# Shaping a minibinder against a Photobacterium single-stranded DNA-binding protein

The target is a single-stranded DNA-binding protein from Photobacterium, possibly just one domain of it: MQNLLSIDGDLITCRVMSVRVKQGTNGPFGSINVVTQRRKNNPEYSQNNLNVSKYIYCDEYYWVNISGAIAKKLVQNPQGLNSGDELIIKYEAGQYIKTGDQYPIITMQAKSILLHITKVELDCLKHNFPKQRNYSSKHNQVSQYANVPQKYNSPPTDRWSSQPA

The starting binder has 64 residues and three helices: MISLYIIIVVIFRLESLIEKLAKGESDDKEELKKEIETLEEILSKLIEQAEDGDDFFIDFLSLF

The two are predicted to dock like this:
Amino acid sequence: MQNLLSIDGDLITCRVMSVRVKQGTNGPFGSINVVTQRRKNNPEYSQNNLNVSKYIYCDEYYWVNISGAIAKKLVQNPQGLNSGDELIIKYEAGQYIKTGDQYPIITMQAKSILLHITKVELDCLKHNFPKQRNYSSKHNQVSQYANVPQKYNSPPTDRWSSQPA
Amino acid sequence: MISLYIIIVVIFRLESLIEKLAKGESDDKEELKKEIETLEEILSKLIEQAEDGDDFFIDFLSLF
């Protein structure tokens, strides 16, 4: 997932762990604690051991700073982004040195939220696309999914755009 | 931890935006085209990362 930074080097696909936002003197600001996964080759995978998965996934946690329009929306509506939601964030990497420190602190600054899926939406999708879906009841399974949630036929335009109309 | 359900949502959003563009229902066609291109690129990256060994993803793709 971190390797999704490759084209501009600036996308993270993640799940929200917590949100902190505050109205400051110079405008709203805050941070989002997120988890993403790093894919690694499984050292036990080989042509002679196909009983294990080719890849393993390791959790990585980051703080993504927010400001401007993103932070403003969350100050105005603190429940607009919740633990368990999933995001694709376009971010800019940076660094600064605290007064008195010798070494920089590496930062991630959110520039935009390209995709936001609420936990409610995720739970709805899991109900409609379960992993045990197979051919044992093909007719009934087809009927069960014939009414894929209509709320995805006309999704909200953009929760995070700041574009004036 | 990152769910394959992100891929489902990206597909549905792409379908909605492409339909909107085809119907001419956008005030800013260039911004809409840019959003579509961004999501298509995201989708390609997500599929590439998921292709290797996720049985749910293989079963999900059989729906399309």

The site spans the target's strands around E86, I88, L115 and I117, a helix bearing L125 and K126, and the loop from F129 to R133. Every structure here is modelled, and every effect on binding comes from a prediction of the interface, with nothing measured. Each trial is compared with the baseline, the best design so far.

## The helix ends and the N-terminus

What happens with E to G at position 51, where the glutamate ends binder helix 2 and has no lasting target contact? The change is computed to be neutral. Glycine makes no contact either, and although the binder shifts and its F60 leaves target F129, the starting design remains the baseline.

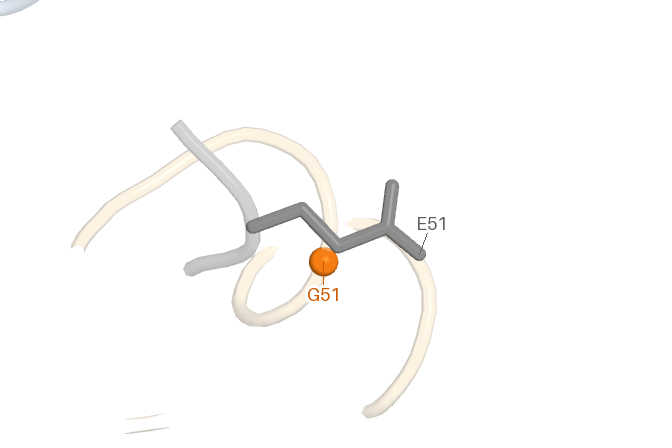
E to G at position 51, with the old side chain gray and the new one orange; target residues, blue in these close-ups, are too distant to appear. The close-ups each come from a single predicted structure, whose polar contacts are dashed; the discussion ignores those that don't recur across predictions.

How about L to P at position 4, another residue free of the target, early in helix 1? This too is computed to be neutral, and leucine stays. Proline finds no partner, while the binder moves and trades contacts elsewhere. A helix's first turn often tolerates proline, which may explain the indifference.

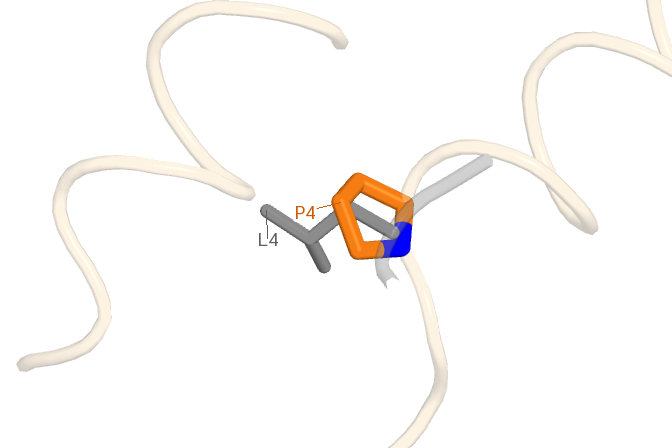
L to P at position 4, with no target residue near enough to draw.

What comes of combining M to S at position 1, E to R at position 35 and L to F at position 61? Binder M1 hydrogen-bonds through backbone to target R15 and Q37, E35 in helix 2 lies near the like-charged target D158, and L61 in helix 3 has no steady partner.

The set is computed to be favorable and becomes the baseline. S1 rests against target Q2, R35 grazes target D158 and S161, and F61 stays free. In the shifted pose, binder R13 reaches target L115, H116 and E121. Relief of charge repulsion may help, but no change is isolated.

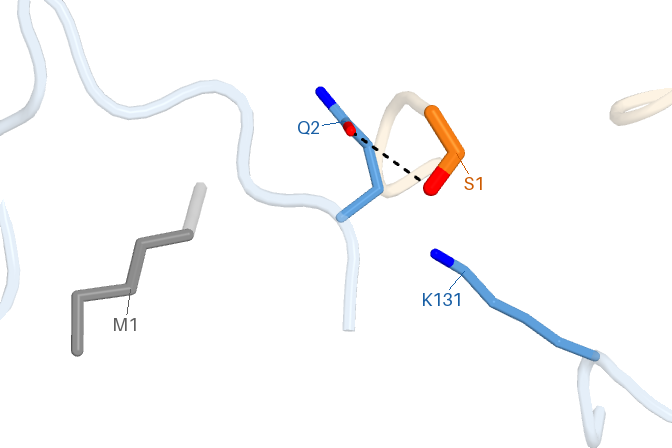
M to S at position 1 near target Q2 and K131, with the old binder laid onto the new pose.

## Helix 1 and its surroundings

What follows from Y to H at position 5, with F to L at position 61? Binder Y5 lies against target L125, K126 and F129 and hydrogen-bonds to the F129 backbone, while F61 has no regular contact. The pair is computed to be unfavorable and is dropped. H5 hydrogen-bonds to target E86 and touches L122 and L125 but loses F129, and L61 remains free. The shorter ring probably cannot bridge helix and loop, though position 61 could contribute.

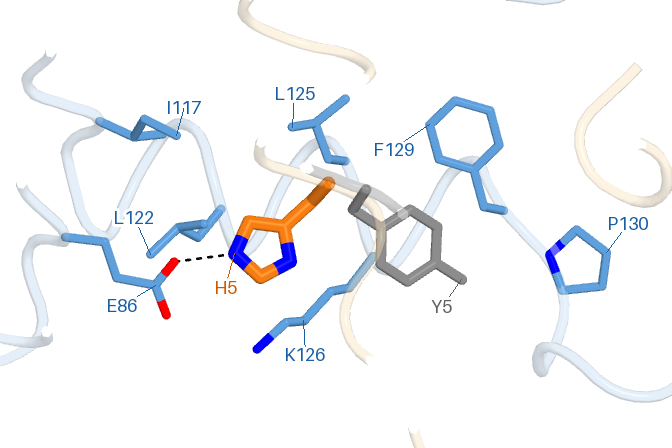
Y to H at position 5, among target E86, L122, L125, K126 and F129.

And Y to F at position 5 alone, which keeps the ring that meets those target residues but removes its hydroxyl? The change is computed to be strongly unfavorable, leaving no reliable binding pose. Together with the histidine result, this suggests that the site needs a polar tip at tyrosine's reach, probably for the bond to the target F129 backbone.

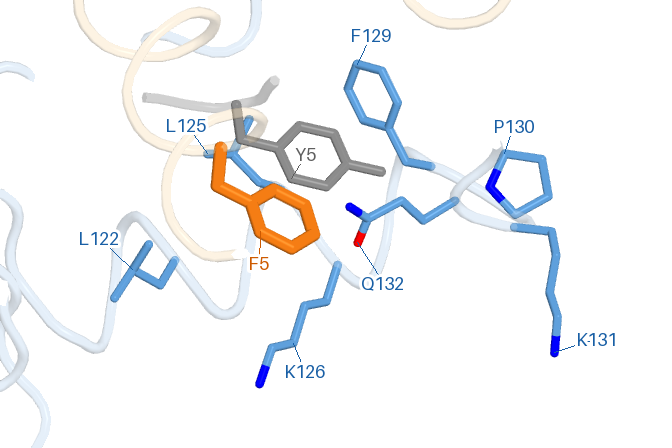
Y to F at position 5, beside target L125, K126, F129 and P130.

Consider I to H at position 2 with V to Y at position 10: how do they fare, when binder I2 now has no steady contact and V10 sits against target L115? They are computed to be strongly unfavorable, and the binder cannot be placed with confidence. A large ring might crowd the space that valine occupies, but either change could be responsible.

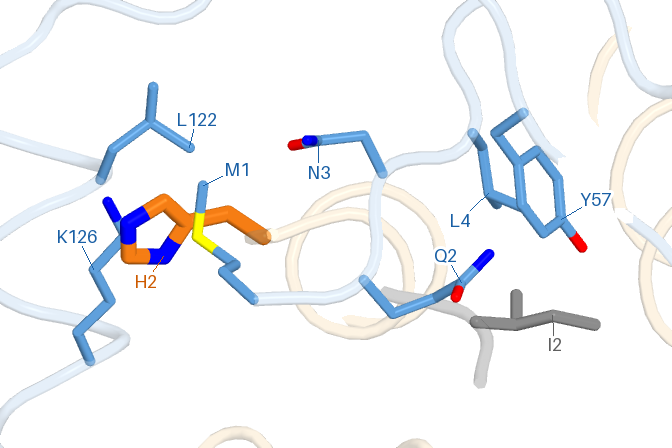
I to H at position 2 near target Q2, L122 and K126, with the variant laid onto the earlier design's pose.

## Along the target's strands

What is the effect of K to V at position 45 with D to M at position 52? K45, in helix 2, brushes target D8 and L11, and D52, in the following loop, forms a salt bridge with target R39. The combination is computed to be unfavorable and is discarded. V45 only skims target N3, and M52 holds R39 through a backbone hydrogen bond. Losing the charge pair is a plausible cost, though untested on its own.

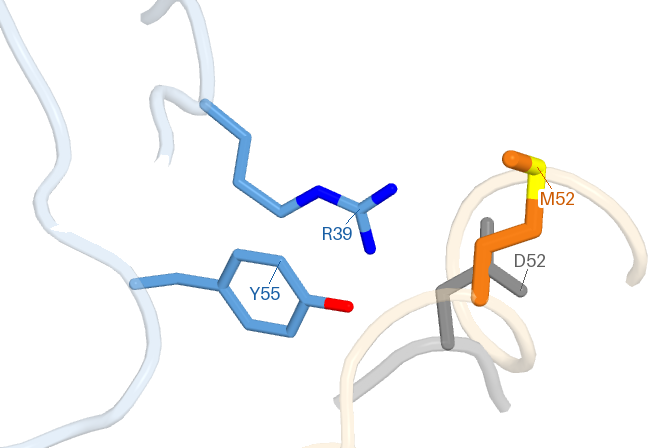
D to M at position 52, beside target R39 and Y55.

Where do S to L at position 3, I to L at position 6 and S to G at position 62 lead? In helix 1, S3 hydrogen-bonds to the target Q2 backbone and touches N3, and I6 leans on target I117; S62 in helix 3 is unengaged. The trial is computed to be strongly unfavorable, yielding no dependable pose. A lost hydrogen bond, altered packing or a glycine-loosened helix could each be involved.

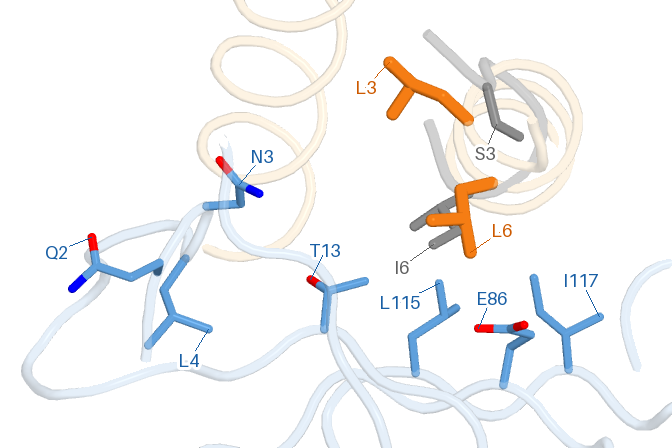
I to L at position 6 and S to L at position 3, near target Q2, N3, E86 and I117.

What about K to M at position 45 by itself, replacing the lysine that brushes target D8 and L11? The result is computed to be neutral, so the baseline stands. Methionine settles against target L11, a suitable nonpolar partner, but the binder shifts and its T38 leaves target L114, perhaps offsetting any gain.

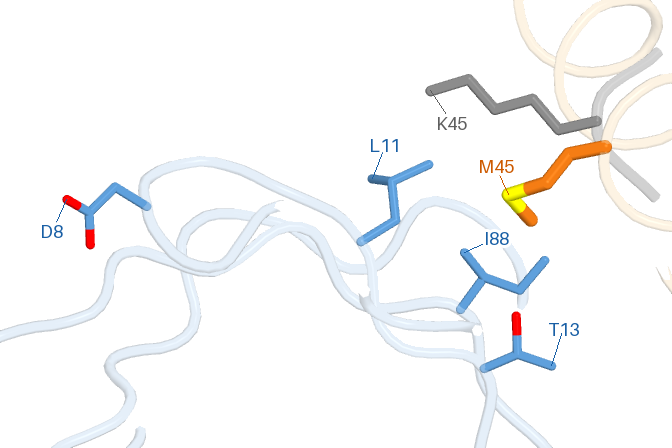
K to M at position 45, near target D8, L11, T13 and I88.

How does G to Q at position 53 fare, in the binder loop where glycine lightly meets target R39 and Y55? It is computed to be favorable and is carried forward. Glutamine only grazes target Y57, too little to explain the result. The benefit may come from the adjusted pose, which brings binder F12 onto target F129.

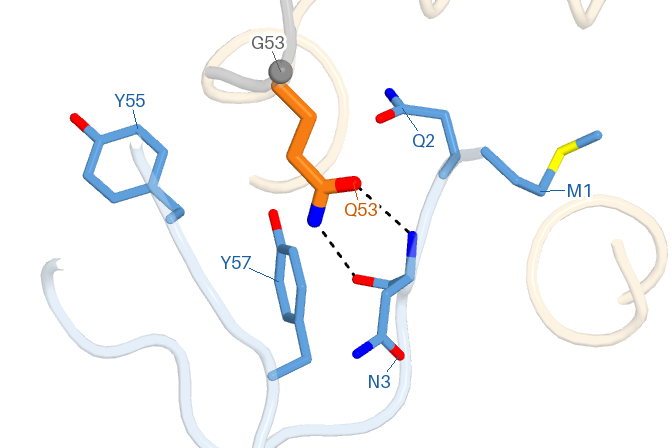
G to Q at position 53, near target Y55 and Y57.

What happens when I to N at position 2 accompanies K to M at position 45, neither old residue having a steady contact in this baseline? The pair is computed to be favorable, and both changes are kept. Binder N2 hydrogen-bonds to target E86 and K126, while M45 skims target L11, T13 and I88. An amide can both donate and accept, which suits an acid and a lysine. Since M45 alone was neutral, N2 is the likelier contributor, although that test used an earlier baseline.

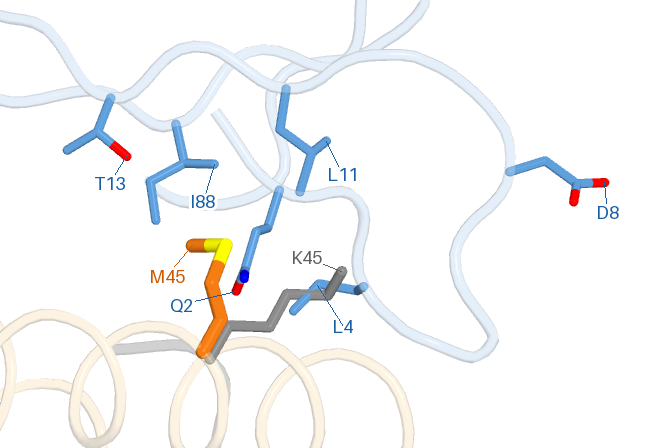
K to M at position 45, with target L11, T13 and I88 nearby.

## Around the target's helix and loop

What of L to Y at position 4 with D to N at position 28? Binder L4 now rests on target K131, and D28, in a loop, has no target partner. The trial is computed to be neutral and is not retained. Y4 also rests on K131 and N28 stays free, so the larger ring seems to add little.

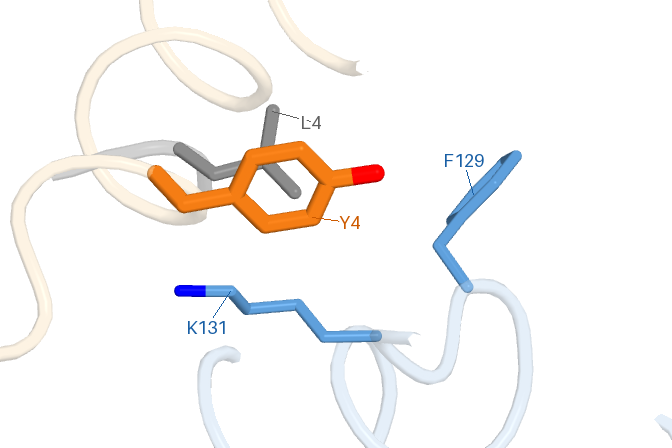
L to Y at position 4, beside target F129 and K131.

How does D to Q at position 59 turn out, given that this helix 3 aspartate forms a salt bridge with target R133? The change is computed to be neutral, and aspartate stays. Glutamine gives up the bridge and just brushes target K131, while binder S1 gains a backbone hydrogen bond to K131. The bridge appears dispensable, perhaps because water competes for such charges.

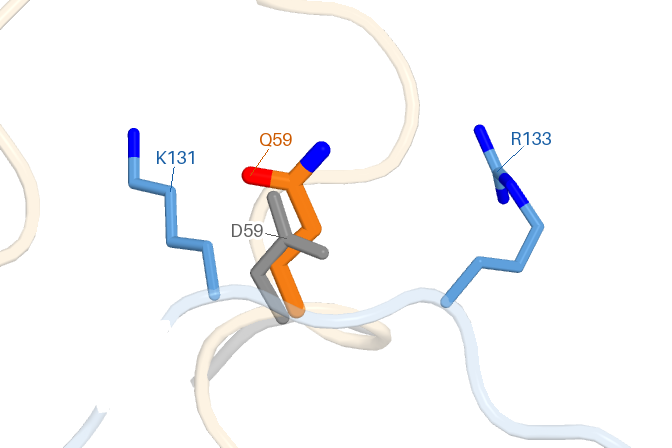
D to Q at position 59, near target K131 and R133.

What results from I to L at position 6, D to S at position 28 and D to S at position 55? Binder I6 contacts target E86 and I117, D28 is free, and D55 in helix 3 pairs with target R133.

Together they are computed to be strongly unfavorable. L6 keeps I117 but loses E86, neither serine engages the target, and binder N2 lets go of target K126. Both trials containing L6 fare badly, hinting that isoleucine's shape matters, but neither isolates it, and the lost D55 salt bridge is another candidate.

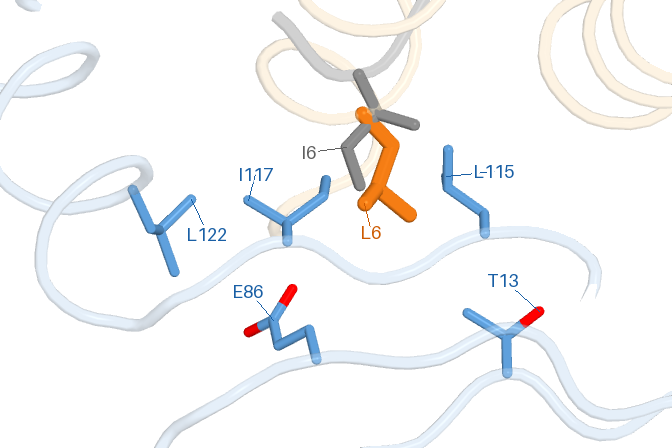
I to L at position 6, among target E86, L115, I117 and L122.

And V to S at position 9 with E to A at position 31? V9, in helix 1, nestles against target I117, E121 and L125, whereas E31, in helix 2, only grazes target S162. This pair is computed to be favorable and forms the new baseline. S9 keeps I117 and hydrogen-bonds to E121, A31 is free, and binder F12 gains target L125 and F129. A small hydroxyl plausibly suits the glutamate better than valine does, though A31 may share the credit.

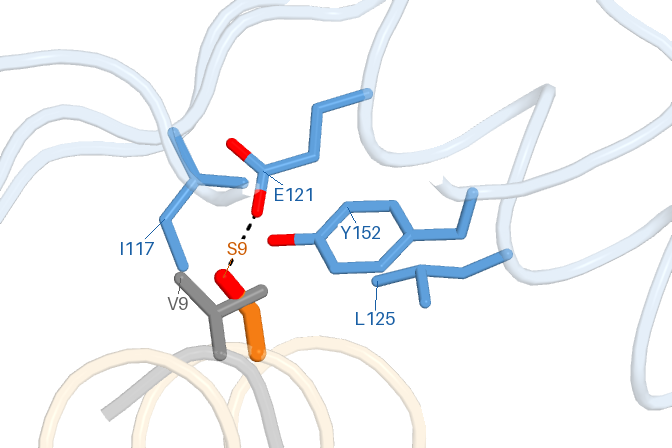
V to S at position 9, beside target I117, E121 and L125.

## Helix 2 and helix 3 at the target's loops

What follows from R to E at position 35 with Q to L at position 49? Binder R35 now forms a salt bridge with target D158 and hydrogen-bonds to the target L114 backbone, while Q49 lightly touches target T13. The changes are computed to be unfavorable and are rejected. Neither new residue holds a contact. Glutamate can replace neither of arginine's interactions, a likely reason, although L49 is not tested separately.

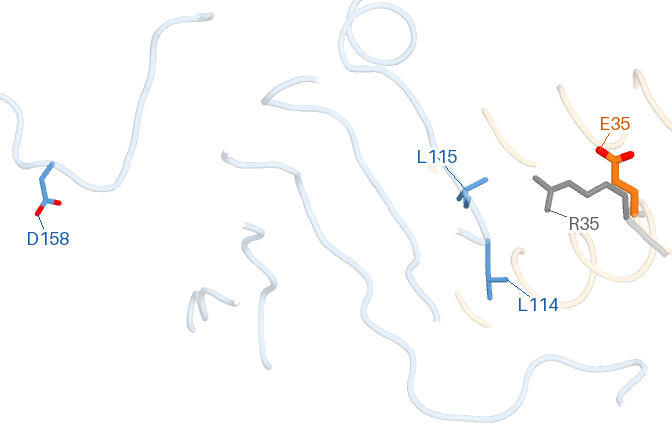
R to E at position 35, near target L114, L115 and D158.

How does E to R at position 19 combine with D to Q at position 59? E19, in helix 1, has no target partner, and D59 now forms salt bridges with both target K131 and R133. The outcome is computed to be neutral, leaving the baseline in place. R19 stays free and Q59 simply rests on K131, again suggesting that this charge is optional.

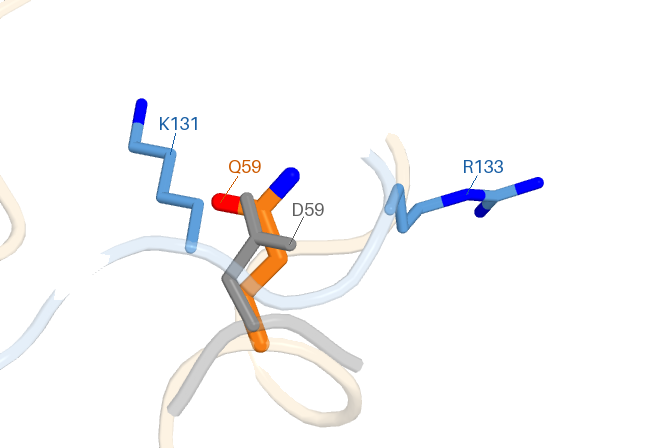
D to Q at position 59, beside target K131 and R133.

What about I to L at position 42, D to Q at position 59 and L to Y at position 63? Binder I42 lies on target I88, D59 pairs with target K131 and R133, and L63 touches target F129.

The set is computed to be neutral and is not adopted. L42 adds target L114, Q59 hydrogen-bonds to the target Q132 backbone, and Y63 hydrogen-bonds to the backbone of target F129 and P130. These gains may be offset by the lost salt bridges and by binder I6 and S9 slipping from target E86 and I117, respectively.

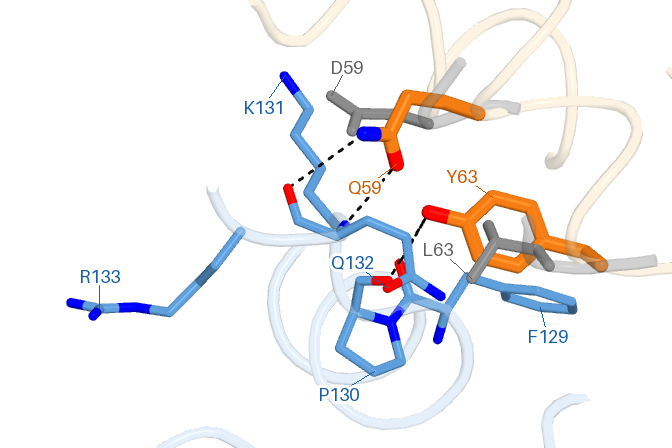
D to Q at position 59 and L to Y at position 63, along the target loop from F129 to R133.

## What the target favors

The best design is the baseline that gained S9 and A31, also carrying S1, N2, R35, M45, Q53 and F61. Its interface is confidently modelled, and it is computed to be far more favorable than the start: SNSLYIIISVIFRLESLIEKLAKGESDDKEALKKRIETLEEILSMLIEQAEDQDDFFIDFFSLF

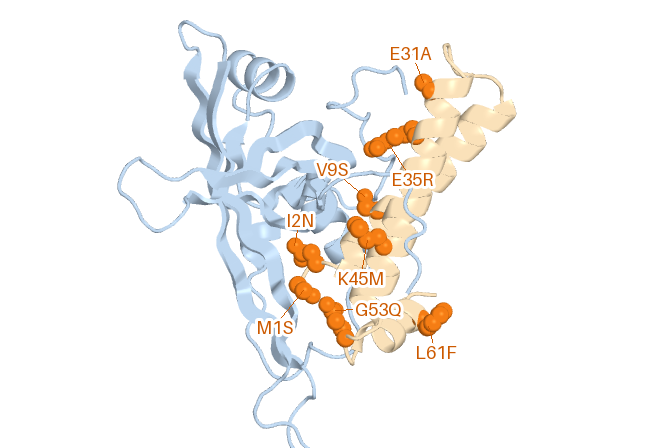
The final complex, with the target pale blue, the binder pale orange and side chains that differ from the start as orange spheres.

The predictions favor an interface built on helix 1. The clearest requirement is tyrosine at binder position 5, with its ring against target L125 and K126 and a hydrogen bond to the F129 backbone. Nonpolar binder residues I6, V10 and F12 cover target I117, L115 and F129, respectively. Among them, the preferred design places an amide at position 2 for target E86 and K126, and a small hydroxyl at 9 and arginine at 13 for target E121.

Farther out, the predictions lean toward arginine at binder position 35 for target D158, acids at 52 and 55 for target R39 and R133, and glutamine over glycine at 53. Positions 4, 45, 51 and 59 tolerate some variation. Avoid removing the Y5 hydroxyl and, on the weaker evidence of combined changes, be wary of leucine at 6, a large ring at 10 or an acid at 35.